Student: The target is the KANL3/Tex30 alpha/beta hydrolase-like domain-containing protein, from Bacteria.
Target sequence: MIGELGSDGLVIGGKSMGGRMASLVADECEVAGLVCLGYPFHPPAKPEKTRTEHLAGLVTPTLVVQGDRDRFGTPEEVAGYELSGSIHVHWIPDGDHDLVPRKRSGRTAEQNWVEATEEILGFLNRIVG
Starting binder sequence: MTAEEIAAELRRTTLAKLARLAGIDPDDPANASRFSTEASDDYVLVTLEGDDGESFAVLLRRR

Modelled complex:
């Protein structure tokens, strides 16, 4: 019974710093996957203080769901980082750190969270499905 | 194992490690309300609410 639960079905993650903390232990825990919502690549006011060094060697399959207006890390900034090939970043249009879009974008927070949820479910089905 | 037994084990092992890394004592009764469990035949999900909009999650696929 317990053996049927297997660690190969285990996924960890979190939002913001919770996702970062999960990323620090994912390989050590040998989990099947990692999901980060709004990874805090750097403090908004200190873009040079990156939190990416361990991500270059991460072997755990990883999905980062990030708003493309997230002050903790933009598409342009992240394109310059050294990230492991195990990491896929999905950019949510006009989303801030909480994936909330501006009204002028024509998108709603609900639409953005639905898109994020669909990406997460697709990822989970690929790695533990 | 029941879903409740699985949730307790996930909390005791993996999620406790994340909590301690974040400076949250998982054994402190004051933090008990930060934890929540959602379960079905297919999965068990345990979440931990951190400070300042942070959260942690552990999911085990049962099938």
């Amino acid at each position: 019974m317990i053996g049927e639960l297997g660690s190969d079905g285990l996924v960890i993650g979190g939002k913001s710093m919770g996702g970062r903390m999960a990323s620090l232990v994912a390989d050590e825990c040998e989990v099947a996957g990692l999901v980060c919502l709004g990874y805090p690549f750097h403090p908004p006011a200190k873009p040079e203080k990156t939190r990416t060094e361990h991500l270059a060697g991460l072997v755990t399959p990883t999905l980062v769901v990030q708003g493309d207006r997230d002050r903790f890390g933009t598409p342009e900034e992240v394109a310059g980082y050294e990230l492991s090939g195990s990491i896929h970043v999905h950019w949510i249009p006009d989303g801030d750190h909480d994936l909330v879009p501006r009204k002028r974008s024509g998108r709603t927070a609900e639409q953005n969270w639905v898109e994020a949820t669909e990406e997460i479910l697709g990822f989970l089905n690929r790695i533990v499905g | 194992m029941t879903a409740e037994e699985i949730a307790a084990e996930l909390r005791r092992t993996t999620l406790a490690k994340l909590a301690r890394l974040a400076g949250i004592d998982p054994d402190d009764p004051a933090n008990a309300s930060r934890f929540s469990t959602e379960a079905s035949d297919d999965y068990v999900l345990v979440t931990l609410e951190g400070d300042d909009g942070e959260s942690f999650a552990v999911l085990l696929r049962r099938r």
Everything here is computed, not measured: the structures are modelled, and binding is predicted from how a model rates the interface. What does the mutant A57H do, in the binder's third strand?

Tutor: It falls far behind the starting design in the prediction, so the start remains the running best. Binder A57 pairs with target G13 through a backbone-to-backbone hydrogen bond. With H57 the model no longer places the residue confidently against the target. Histidine's bulky ring may be hard to fit where a small alanine sat.

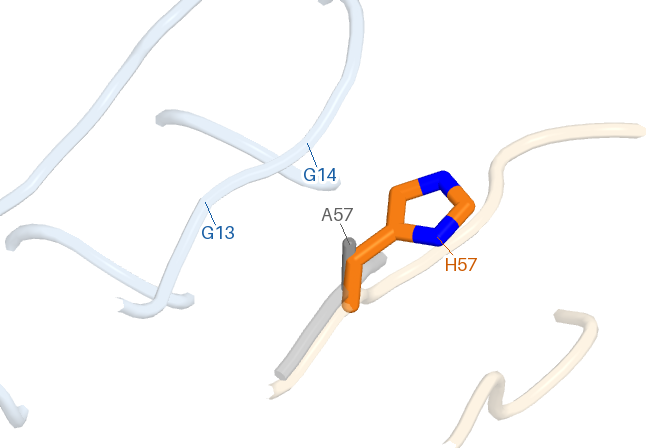
Close-up of A57H, with the old side chain in gray, the new one in orange and target residues G13 and G14 in blue. The close-ups each come from a single predicted structure, whose polar contacts are dashed; the discussion ignores those that don't recur across predictions.

Student: What about E54D, near the beginning of that same strand?

Tutor: This mutant comes out ahead in the prediction and becomes the running best. Binder E54 lies against target M17, and D54 keeps that contact. The mutation shortens the side chain but retains its negative charge. The contacts don't show why the shorter acid is preferred.

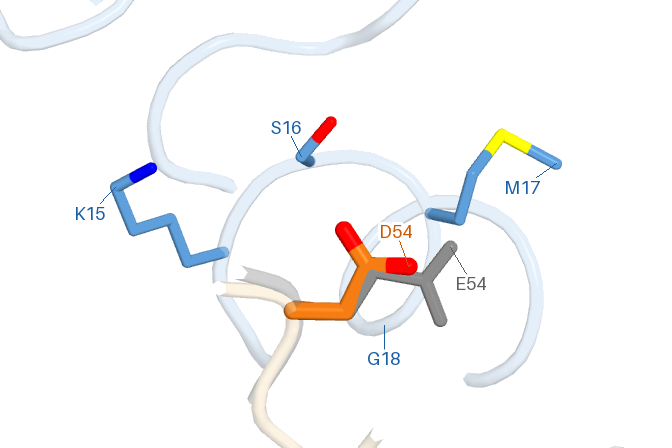
Close-up of E54D beside target residues K15, S16, M17 and G18.

Student: Now A57E, a different replacement for the same alanine. How does it fare?

Tutor: It outperforms the running best in silico and takes its place, so E57 is carried forward. The backbone hydrogen bond to target G13 survives. The new side chain gains no recorded contact, and binder K17 loses its touch on target M1, so the contacts leave the gain unexplained. Glutamate is larger than alanine too, so size alone can't be what separates it from histidine; the aromatic ring might be.

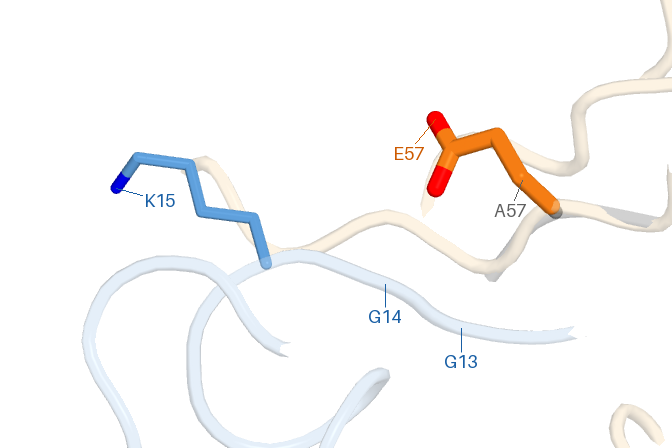
Close-up of A57E beside target residues G13, G14 and K15.

Student: Moving to the binder's first helix, what does L21N do?

Tutor: It is predicted to weaken binding severely, and the running best stays put. Binder L21 nestles against target M21 and L24, two greasy side chains. N21 has no reliably modelled position there. A likely reason is that asparagine's polar amide is a poor substitute for leucine among such neighbours.

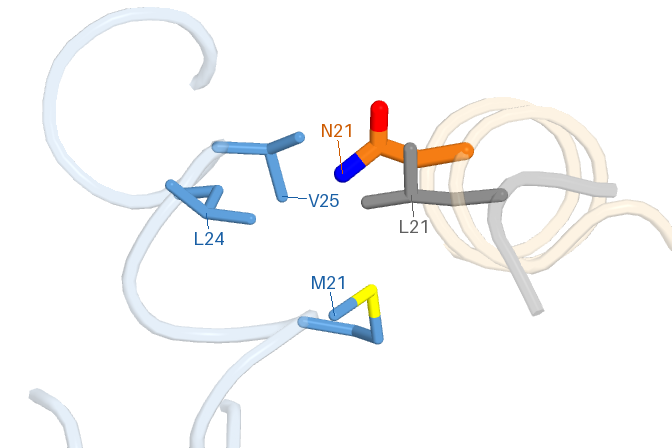
Close-up of L21N beside target residues M21, L24 and V25.

Student: And L21A together with S55T, one mutation in the helix and one in the third strand?

Tutor: The pair underperforms by a wide margin in silico, leaving the running best unchanged. A21 only grazes target M21 and no longer reaches L24. T55 keeps both of S55's links to target K15: the backbone pairing and the side chain's hydrogen bond to K15's backbone. The lost greasy contact at 21 is the likelier cause, but the two mutations are not separated here.

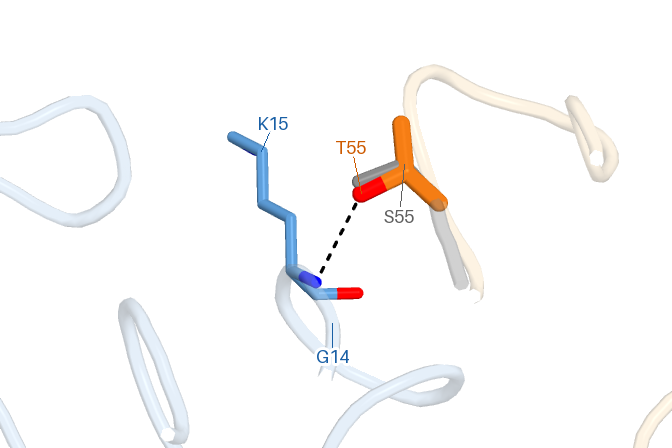
Close-up of S55T beside target residues G14 and K15.

Student: Suppose L21A is paired with E57A instead, which restores the starting alanine at 57?

Tutor: Again binding is predicted to diminish greatly, and E57 stays in the running best. A57 still makes the backbone hydrogen bond to target G13, whereas A21 has the same thin contact with M21 as before. Both mutants containing L21A fall far behind, which fits a need for more greasy bulk at 21, though neither tests that mutation alone.

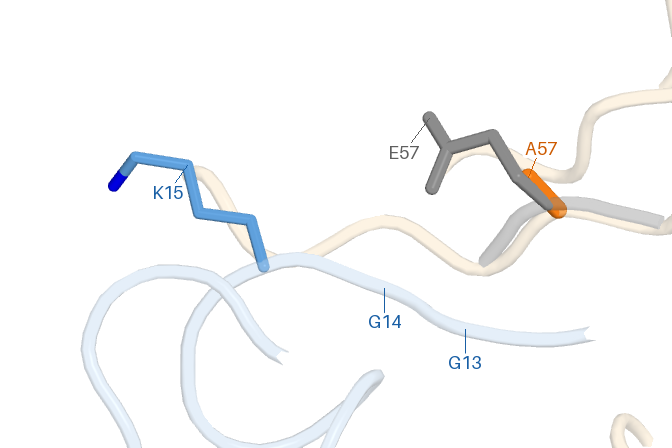
Close-up of E57A beside target residues G13, G14 and K15.

Student: What happens with S55P, in the strand?

Tutor: It lands far behind in the prediction, so S55 is kept. Binder S55 holds target K15 twice, by backbone pairing and by a side-chain hydrogen bond to K15's backbone. P55 isn't confidently placed at all. Proline has neither serine's hydroxyl nor a backbone N–H, which probably makes it unsuited to this hydrogen-bonded position.

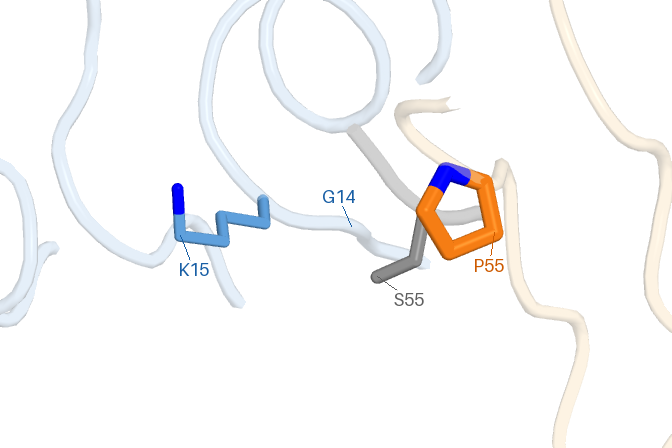
Close-up of S55P beside target residues G14 and K15.

Student: Next is L10E, in the first helix.

Tutor: This mutation is predicted to weaken binding drastically; the running best keeps L10. That leucine rests on target L5, one greasy side chain against another. E10 brings a negative charge, and its contacts can't be modelled with confidence. Charge in place of a greasy partner for L5 is the probable problem.

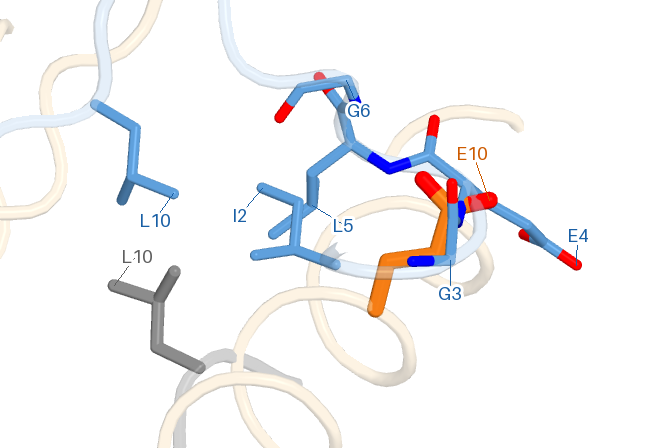
Close-up of L10E, with the variant laid onto the earlier design's pose, beside target residues I2, G3, E4, L5, G6 and L10.

Student: What does the double mutant E9F, D54E do, with the first mutation in the helix and the second returning strand position 54 to glutamate?

Tutor: It trails the running best by a large margin in silico and is not carried forward. Binder E9 touches target L5, and D54 touches target M17; in the double mutant, neither replacement has a dependable position. E9F swaps a charge for an aromatic ring, while D54E only lengthens an acid. The harm can't be assigned to either one.

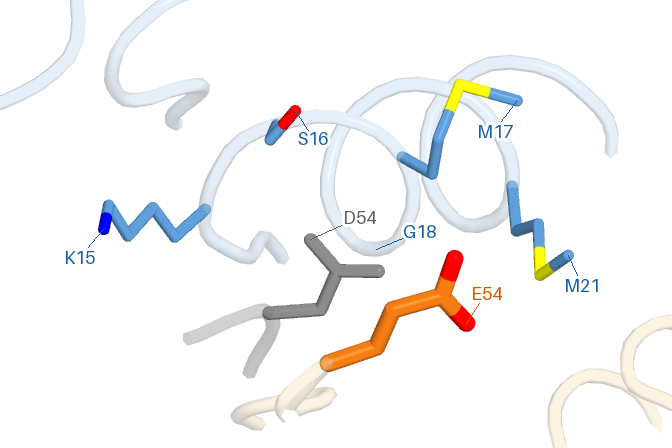
Close-up of D54E beside target residues K15, S16, M17, G18 and M21.

Student: How about L18I, also in the helix?

Tutor: Binding is predicted to strengthen, and I18 joins the running best. Binder L18 contacts target A22 alone, while I18 reaches I12, M21, A22 and V25. Binder L10 loses its contact with target L5 in this model, but the broader greasy contact at 18 plausibly outweighs that. Isoleucine has the same number of atoms as leucine, so its branching shape, not added size, may suit this pocket.

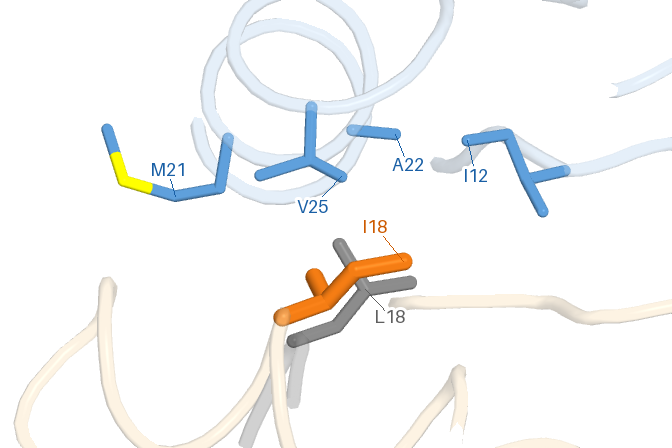
Close-up of L18I beside target residues I12, M21, A22 and V25.

Student: Then L59A, in the third strand?

Tutor: It comes out behind in the prediction, plainly though not drastically, and L59 stays. The backbone hydrogen bond between binder residue 59 and target V11 is present with either side chain. The listed contacts therefore don't account for the drop; losing leucine's greasy bulk is a possible reason.

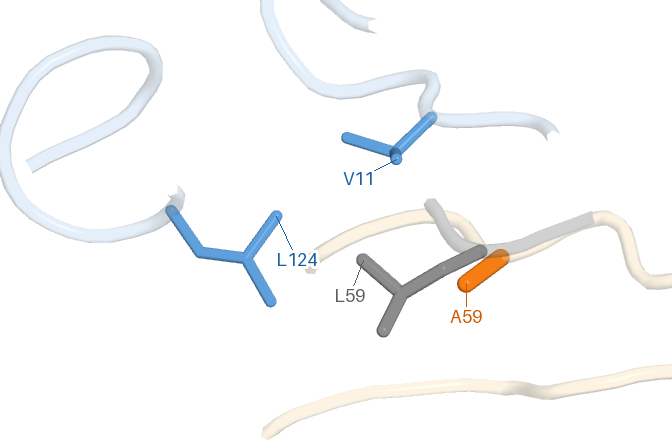
Close-up of L59A beside target residues V11 and L124.

Student: What of T13W with L60Y, one in the helix and one in the strand?

Tutor: The pair is predicted to diminish binding sharply, so the running best is unchanged. Yet the contacts grow. W13 keeps target I2 and adds G3; Y60 keeps L5, G9 and L10 and adds a side-chain hydrogen bond to L5's backbone. Nearby binder residues I6, L10 and T14 gain contacts too. Nothing in that list explains the loss, a reminder that more contacts need not mean a better prediction.

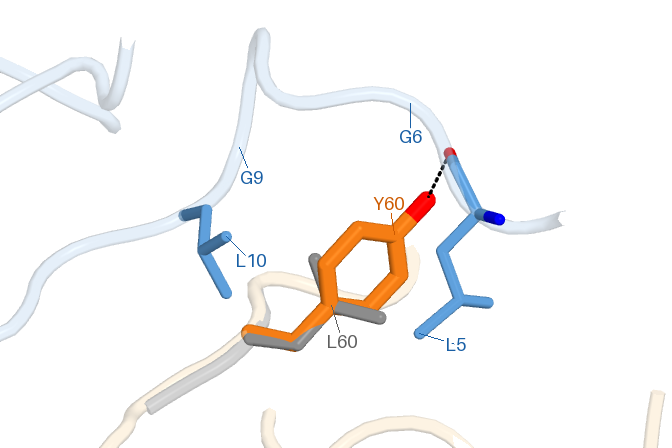
Close-up of L60Y beside target residues L5, G6, G9 and L10.

Student: And R12S, in the helix?

Tutor: It underperforms heavily in silico, and R12 remains. Binder R12 has only a faint contact with target M1, and S12 has no lasting one. So small a loss doesn't explain so large a drop. The mutation also removes a positive charge, but the contacts don't show whether that matters.

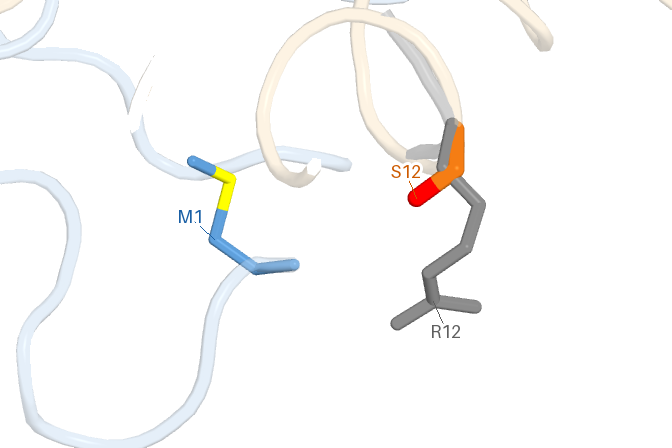
Close-up of R12S beside target residue M1.

Student: Now F56M together with E57A, neighbours in the third strand?

Tutor: This mutant outperforms the running best in silico, so M56 and A57 are both carried forward. Binder F56 touches target M17, G18 and M21, whereas M56 keeps only G18. A57 retains the backbone hydrogen bond to target G13, and S55's side chain loses its hydrogen bond to K15's backbone. The contacts shrink while the prediction improves, so they don't explain the gain. Nor can it be credited to either mutation alone.

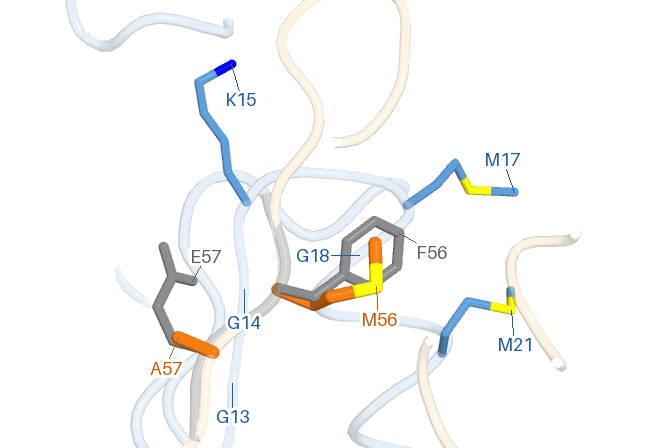
Close-up of F56M and E57A beside target residues G13, G14, K15, M17, G18 and M21.

Student: What does L60V do, further along that strand?

Tutor: It is predicted to weaken binding, a clear step back, and L60 is kept. Binder L60 lies on target G9 and L10; V60 merely brushes them, and the neighbouring binder R61 loses its contact with target V128. Valine is greasy but smaller, so it probably fills this spot less well.

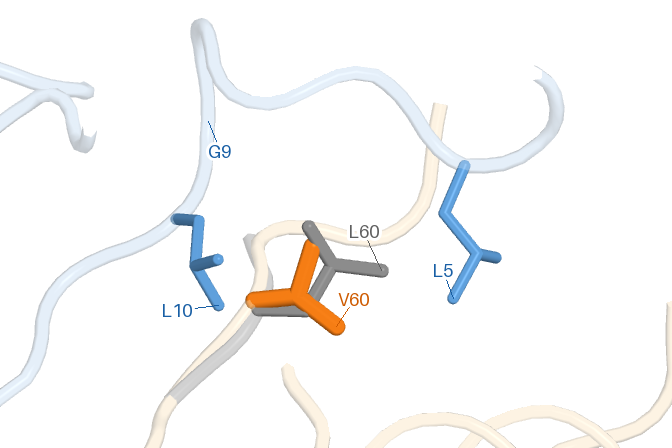
Close-up of L60V beside target residues L5, G9 and L10.

Student: How does E9Y with L21V compare, both in the helix?

Tutor: It is level with the running best in the prediction, so the running best stays as it is. Binder E9 contacts target M1, I2 and L5, and its side chain hydrogen-bonds to I2's backbone. Y9 keeps I2 and L5 but not M1 or that hydrogen bond. V21 still covers target M21 and L24, and binder A22 gains a contact with M21. These gains and losses may balance, but the pair doesn't show what each mutation contributes.

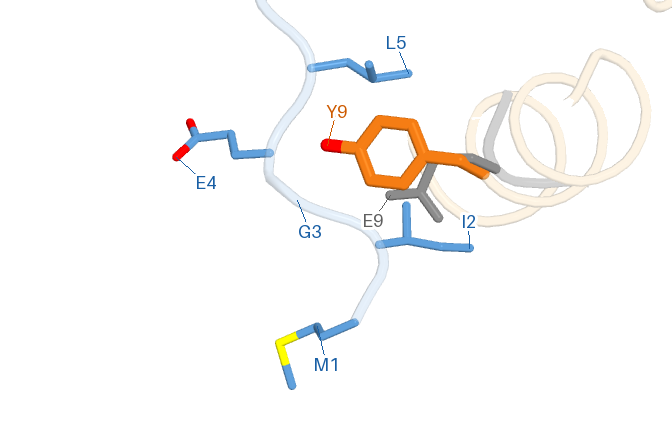
Close-up of E9Y beside target residues M1, I2, G3, E4 and L5.

Student: What about I6W with G53Y, one in the helix and one in the loop before the strand?

Tutor: The double mutant drops far behind in the prediction and is not adopted. W6 still contacts target L5, as I6 does, and Y53 touches K15 as lightly as G53. The contacts give no reason for the fall. Both mutations add a large aromatic side chain, which may fit poorly, but the two are not tested apart.

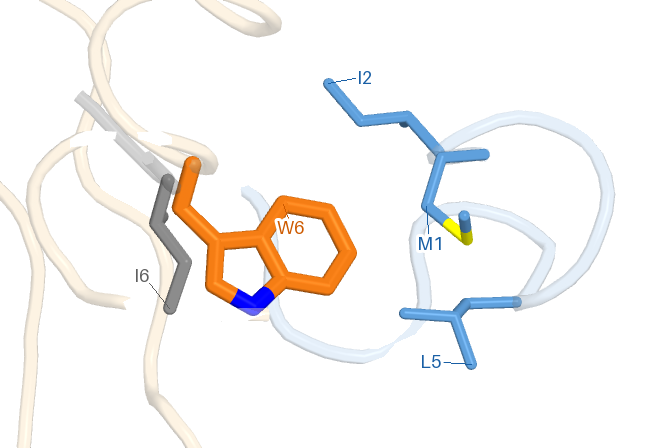
Close-up of I6W beside target residues M1, I2 and L5.

Student: Which design finishes as the overall best?

Tutor: The F56M, E57A mutant, which also carries E54D and L18I. It is predicted to bind far better than the start, and its modelled interface is confident. Position 57 is back to its original alanine.
Final binder sequence: MTAEEIAAELRRTTLAKIARLAGIDPDDPANASRFSTEASDDYVLVTLEGDDGDSMAVLLRRR

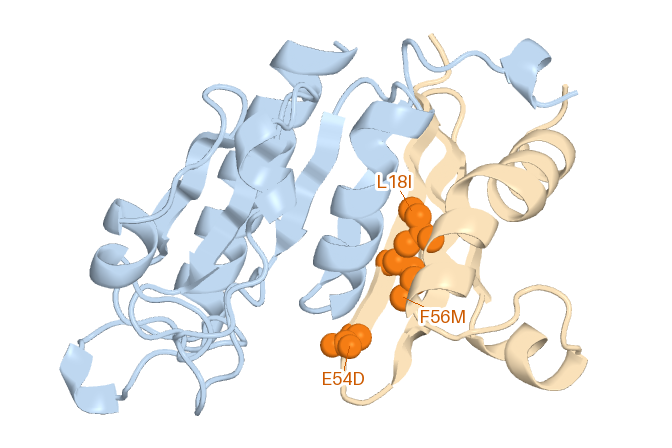
The whole final complex, with the target in pale blue, the binder in pale orange and the side chains that differ from the start as orange spheres.

Student: So what does this target want from a binder?

Tutor: The predictions favor a greasy helix face beside a strand that pairs with the target's own strand. On the helix, L10 meets target L5, I18 fits among I12, M21, A22 and V25, and L21 covers M21 and L24. Avoid charge at 10 and asparagine at 21. Alanine at 21 also looks risky, while valine seems tolerable, though both were tried only in pairs. K17 adds a salt bridge to target E28 that no mutation tests.

Along the strand, the backbones of S55, A57, L59 and R61 pair with target K15, G13, V11 and G9. Proline at 55 and histidine at 57 are predicted to be very costly; alanine and glutamate at 57 both keep the pairing. Leucine is favored over alanine at 59 and over valine at 60. Aspartate beats glutamate at 54, and methionine at 56 is promising, though it was tested only alongside E57A.

Keep R12 too, even though its contacts don't say why. Be wary of large aromatics at 6, 13, 53 and 60, where the evidence comes only from double mutants. Above all, don't judge a mutation by its number of contacts: here some mutants gain contacts and fall behind, while another loses them and comes out ahead.